Client: The target is a Rieske domain-containing protein from Flavobacteriia: MRKAFIISVLFIALSCASDDDARNNPFLVNLAFQVELNTNLPQYGALNFPGNFVVVNSGGLRGFVIYHPGNSQYFAYELSDPNHSPNECSKMTVSGITASCPCTDDNNEYSIFNGQPTQGGGQYGLKAYRVERSGNIIRVFN

The starting binder is this nanobody, numbered sequentially: QVQLQESGGGLVQPGGSLRLSCAASGTDFSAKDMGWYRQAPGKERELVASILSRGYTFYAESVEGRFTISRDNVKNTLYLQMNSLKPEDTAMYYCRDFNSQSWGQGTQVTVSS

Predicted complex (target, then binder):
Amino acid sequence: MRKAFIISVLFIALSCASDDDARNNPFLVNLAFQVELNTNLPQYGALNFPGNFVVVNSGGLRGFVIYHPGNSQYFAYELSDPNHSPNECSKMTVSGITASCPCTDDNNEYSIFNGQPTQGGGQYGLKAYRVERSGNIIRVFN
Amino acid sequence: QVQLQESGGGLVQPGGSLRLSCAASGTDFSAKDMGWYRQAPGKERELVASILSRGYTFYAESVEGRFTISRDNVKNTLYLQMNSLKPEDTAMYYCRDFNSQSWGQGTQVTVSS
């Protein structure tokens, strides 16, 4: 019985199981959702023009920001601070292209352009959601 | 009322360099997230580079390594240093204040042999 090769295979399998991406954030659960944004409506019309964002207070854990940087691209990010267990102050606010945690005991900030931390000591970037556009409808989902 | 005025555009040969400036007034410039966009004829405006109020920068893939965005919070001026210019960099270049959603008038950059 050649059991020595089984041990080597188990090491490879354990390595693969431990290599998680940003989706294994210990603070934020993964919640399936879908939201449709009709860009003919006044609250979403800004997404037709480069350099604009919209905050959507439904979908995801506590809403999301969606940003249109140009080139028919869209980025959507969860507003719960990815480096906080959710609490009453950890829903982020957006100003310019910066998302900031309002909690007074940290200074976490992120770029809504790429989701990367720009201030504070957190390990995790913003939780990204998928975005697809068809005609006047932008679909944001997880 | 935020006012943004670009300058420094012009005609340059391929491989040349230009430095664009954007003078900001009517705003607390040091607190603003800023960027450069460009628009070629018949195309949508596209992001070139951005710089957050705290100095974090982002570049479009097509310009990374060739262009450098910077800011001077004393002079309230945004800069774009453009090196190794290519014909496809030909466009009107615009300054963007992301907080106020304001645009400048634009400055033309033409890269032609």

Consultant: Every structure and outcome here comes from computational prediction rather than measurement.

Client: The first step is binder R54→T. Does that bind more tightly or more loosely than the start?

Consultant: Far more loosely, by prediction. R54, in CDR2, forms a salt bridge with target E109 and packs against target Q119. The short, neutral threonine only grazes them, so lost charge and reach probably explain the drop.

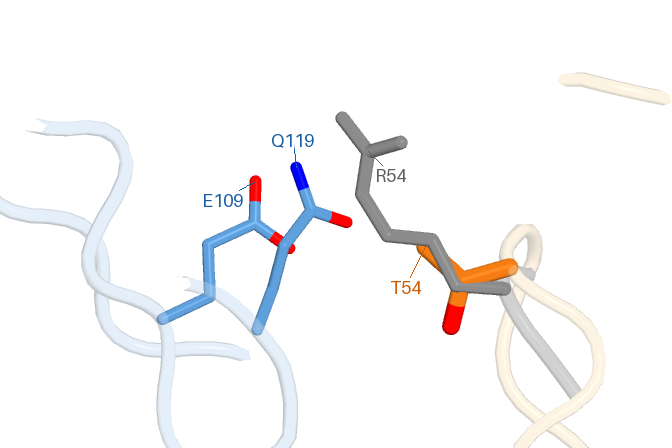
Binder R54→T beside target E109 and Q119, with the old side chain gray, the new one orange and target residues blue. Throughout, dashed lines are the polar contacts of just the one model drawn; the text counts only contacts that most of the models share.

Client: If the starting design acquires F58→W, which way does binding move?

Consultant: Sharply downward, in the model. F58, in CDR2, rests on target F113, whereas tryptophan loses that contact and merely brushes target N114. The larger ring may not fit there.

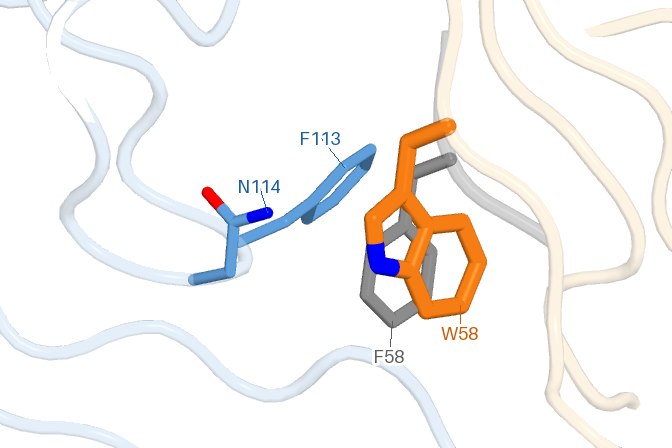
Binder F58→W near target F113 and N114.

Client: Does R54→N strengthen binding?

Consultant: No, predicted binding gets weaker. Asparagine hydrogen-bonds to the backbone of target T118, but that apparently cannot replace arginine's contacts with target E109 and Q119.

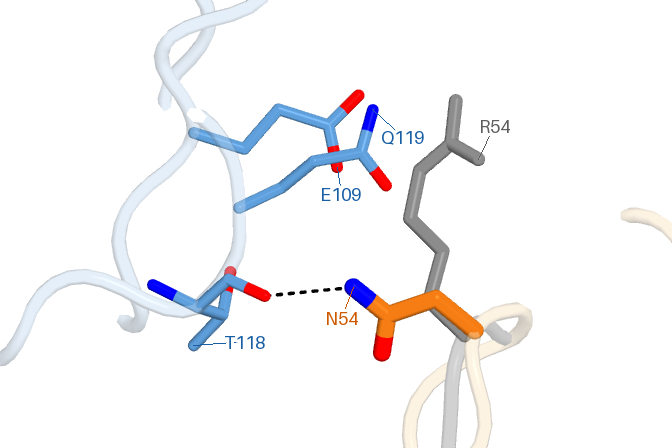
Binder R54→N with target E109, T118 and Q119.

Client: Is the L52→F variant tighter or looser?

Consultant: Neither; it is expected to bind about as well. This CDR2 position stays against target I97 while trading target T118 for T98 and S111, seemingly an even exchange. The starting design remains the running best.

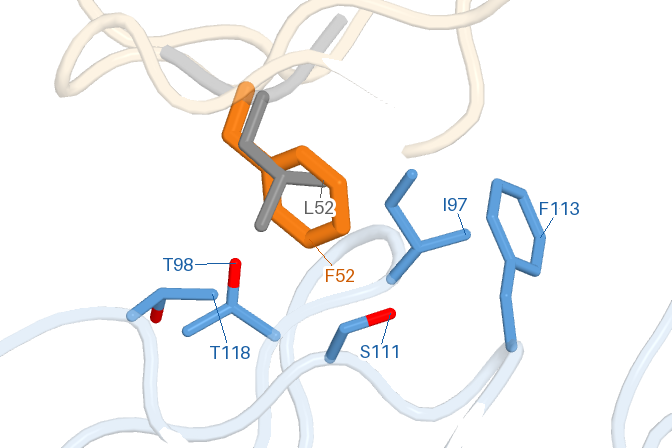
Binder L52→F among target I97, T98, S111 and T118.

Client: Where would F98→Y take binding?

Consultant: Upward, by prediction, so the edit is carried forward. In CDR3, tyrosine keeps the packing on target G96 and I97 and also reaches target G51, which may be what helps. In the framework, binder Y37 gains contact with target P50 but loses its hydrogen bond to target Y67, and binder E44 loses its bonds to target H68 and the N71 backbone.

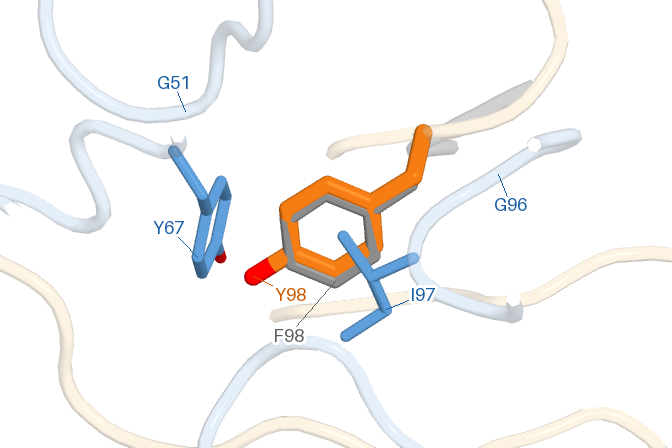
Binder F98→Y with target G51, Y67, G96 and I97.

Client: Does R96→S strengthen this new running best?

Consultant: No, modelled binding gets much weaker. R96, in CDR3, hydrogen-bonds to target N52 and the backbone of target G51. Serine is probably too short to do so, but the variant has no reliable predicted placement, so its contacts are unknown.

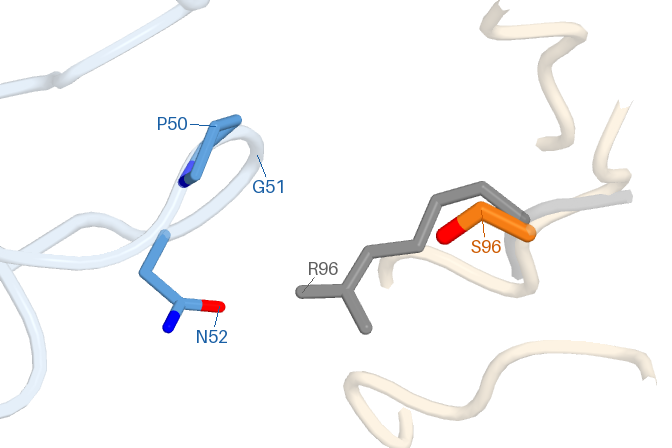
Binder R96→S near target P50, G51 and N52.

Client: Does S53→R make binding tighter or looser?

Consultant: Tighter, in the prediction. S53, in CDR2, has no consistent contact, while arginine lies against target T98, and binder F58 picks up target N114. The longer side chain seems to bring an idle position into the interface. R53 joins Y98 in the running best.

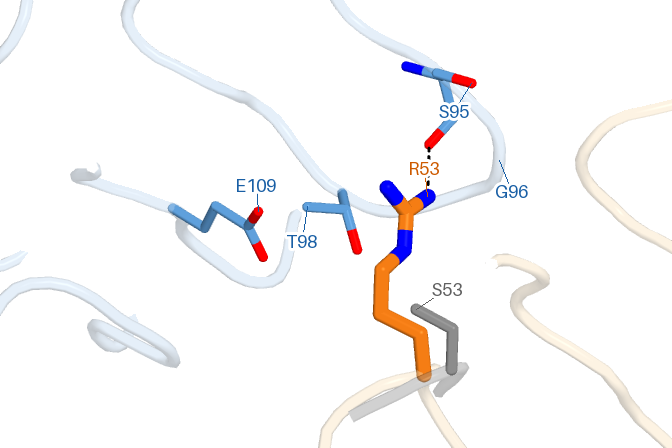
Binder S53→R with target S95, G96, T98 and E109.

Client: Suppose the running best acquires R53→I, R54→Y and Y56→F together. Which way does binding go?

Consultant: Steeply downward, by prediction. Beforehand, binder R53 touches target T98, binder R54 pairs with target E109 and touches Q119, and binder Y56 rests on target T118. Afterward, the binder cannot be placed with confidence. Losing the salt bridge would fit the earlier R54 results, but this step cannot apportion blame among the CDR2 edits.

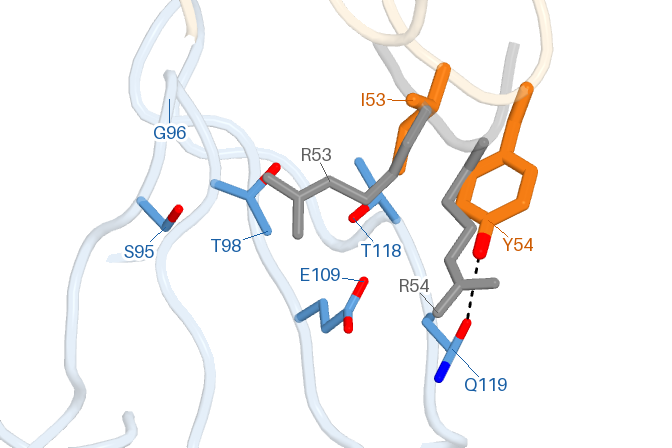
Binder R54→Y and R53→I near target T98, E109, T118 and Q119.

Client: Does combining L52→Y, F58→I and Q101→R strengthen binding?

Consultant: Yes, predicted binding strengthens, and all three are kept. Binder L52 touches target I97 and S111 in the preceding design; tyrosine retains these, adds target T118 and hydrogen-bonds to S111. Binder I58 holds target F113 while giving up phenylalanine's contacts with target S111 and N114.

In CDR3, where Q101 has no stable contact, arginine packs against target N52 and hydrogen-bonds to the backbone of target F53. Binder Y56 also gains a hydrogen bond to target N114, while binder D33 loses touch with target G96. The added polar contacts may help, but this step credits no single edit.

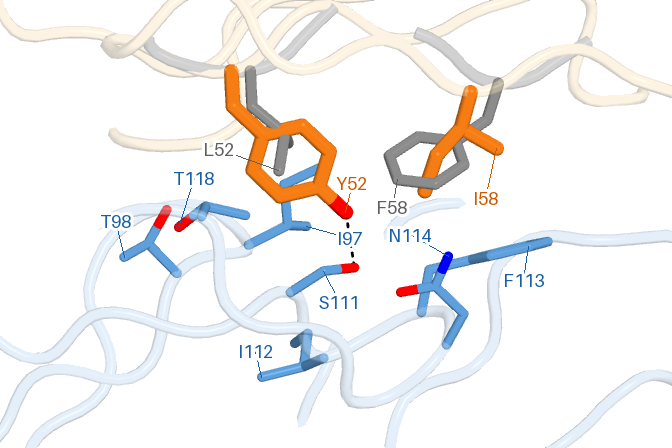
Binder L52→Y and F58→I among target I97, S111, F113, N114 and T118.

Client: From there, does Y52→W bind more tightly or more loosely?

Consultant: Neither; modelled binding is about the same, so Y52 stays. Tryptophan keeps the packing on target I97, S111 and T118, adds target F113, and hydrogen-bonds to the I97 backbone instead of S111. This site appears to accommodate different aromatic rings.

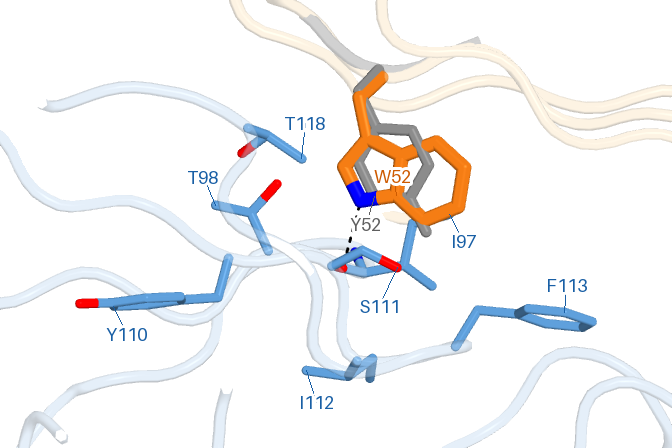
Binder Y52→W with target I97, S111, F113 and T118.

Client: Which direction does binding move with the reversal I58→F?

Consultant: Downward, in the model. Both side chains sit against target F113, and binder Y37 even gains contacts with target G51 and Y67, so the contacts don't explain the loss. The step does isolate position 58: alongside binder Y52 and R101, isoleucine is preferred and stays.

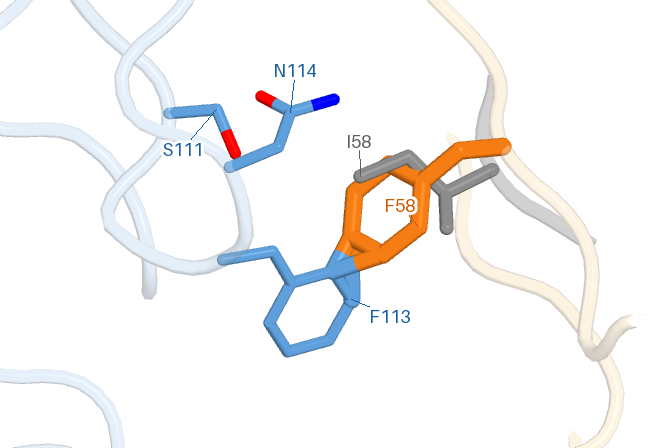
Binder I58→F beside target S111, F113 and N114.

Client: Does Y98→L strengthen binding?

Consultant: No, binding is predicted to get much weaker, although leucine still touches target G96 and I97. Binder Y37 leaves target P50 and the P69 backbone for target G51, binder R96 also packs against G51, and binder E44 bonds to the backbone of target N71. These shifts don't clearly account for so large a drop.

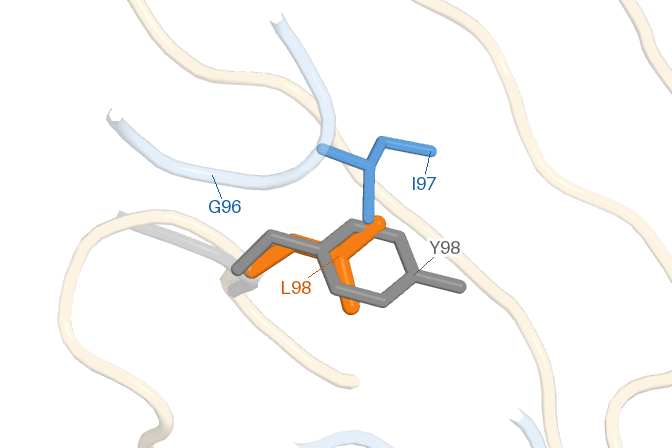
Binder Y98→L near target G96 and I97, with the old binder laid onto the new pose.

Client: And is Y98→D tighter or looser than the running best?

Consultant: Neither; it is computed to bind about as well, and Y98 stays. Aspartate likewise touches target G96 and I97. Binder Y37 swaps target P50 and P69 for G51 and Y67, while binder R45 meets target P50. A ring is evidently not required. Since tyrosine beats phenylalanine and leucine but ties with aspartate, a polar tip may matter, though no hydrogen bond from this position supports that idea.

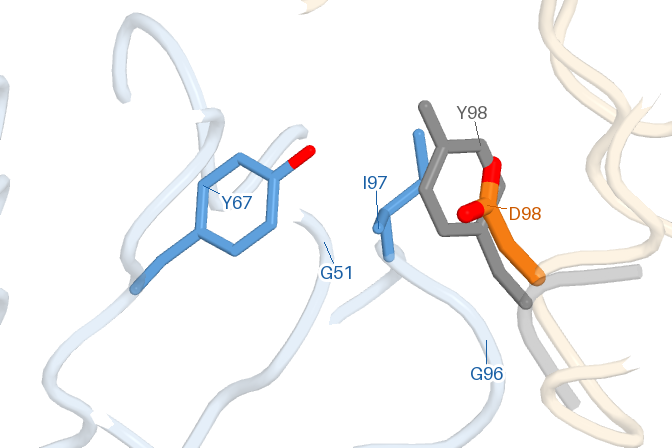
Binder Y98→D with target G51, Y67, G96 and I97.

Client: If the running best acquires R101→F, where does binding go?

Consultant: Probably nowhere; it stays flat in the model, and R101 is kept. Arginine touches target N52 and hydrogen-bonds to the backbone of target F53. Phenylalanine gives up both contacts and rests against F53 instead, so nonpolar packing may make up for the lost bond.

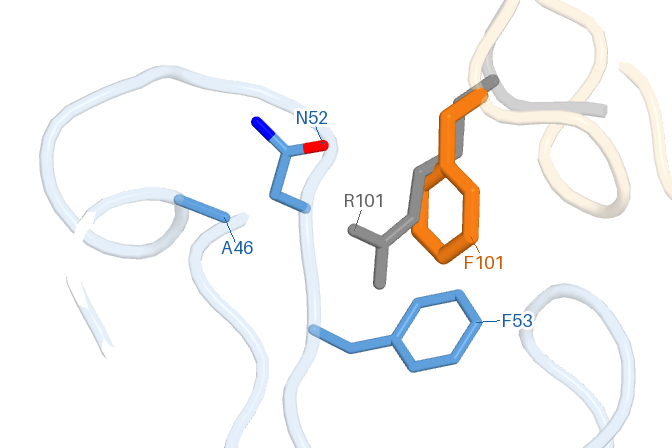
Binder R101→F near target A46, N52 and F53.

Client: Does D33→E strengthen binding?

Consultant: No, predicted binding gets far weaker. D33, in CDR1, packs against target I97 and hydrogen-bonds to the backbones of target I97 and T98 and to the T98 side chain. Glutamate keeps all but the T98 backbone bond. Binder R53 also loses its bond to the backbone of target S95, binder Y37 moves from target P50 and P69 to Y67, and binder E44 gains target H68 and G70. With the charge unchanged, the extra length probably disturbs a close fit.

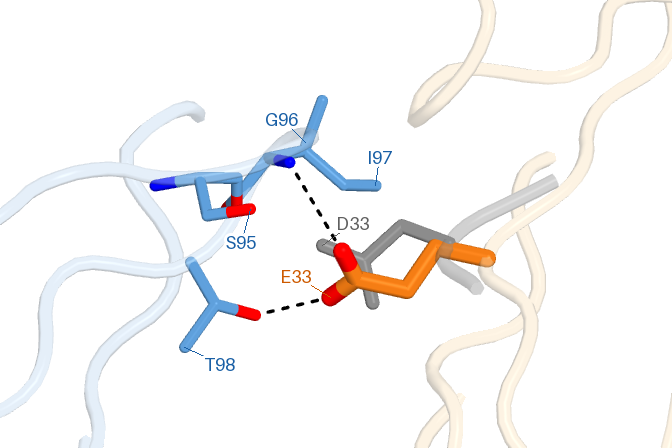
Binder D33→E beside target S95, G96, I97 and T98.

Client: Which design is best overall?

Consultant: The one carrying L52→Y, S53→R, F58→I, F98→Y and Q101→R, which has a confidently modelled interface and is predicted to bind far better than the start: QVQLQESGGGLVQPGGSLRLSCAASGTDFSAKDMGWYRQAPGKERELVASIYRRGYTIYAESVEGRFTISRDNVKNTLYLQMNSLKPEDTAMYYCRDYNSRSWGQGTQVTVSS

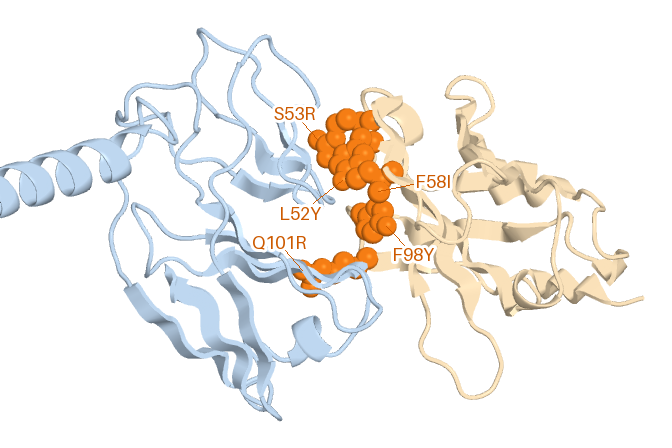
The whole final complex, with the target pale blue, the binder pale orange and side chains that differ from the start as orange spheres.

Client: What does this target want from a binder?

Consultant: The predictions favor well-placed polar anchors: a short aspartate at binder 33 against target I97 and T98, arginine at 54 to reach target E109, and arginine at 96 for target G51 and N52. Around these, they favor isoleucine at binder 58 on target F113, arginine at 53 on target T98, and tyrosine or aspartate at 98 over target G96 and I97. Binder 52 accepts several bulky side chains against target I97, and binder 101 takes arginine or phenylalanine beside target F53.

They argue against shortening binder R54 or R96, lengthening D33, placing leucine at 98 or tryptophan at 58, and replacing R53, R54 and Y56 together with I, Y and F.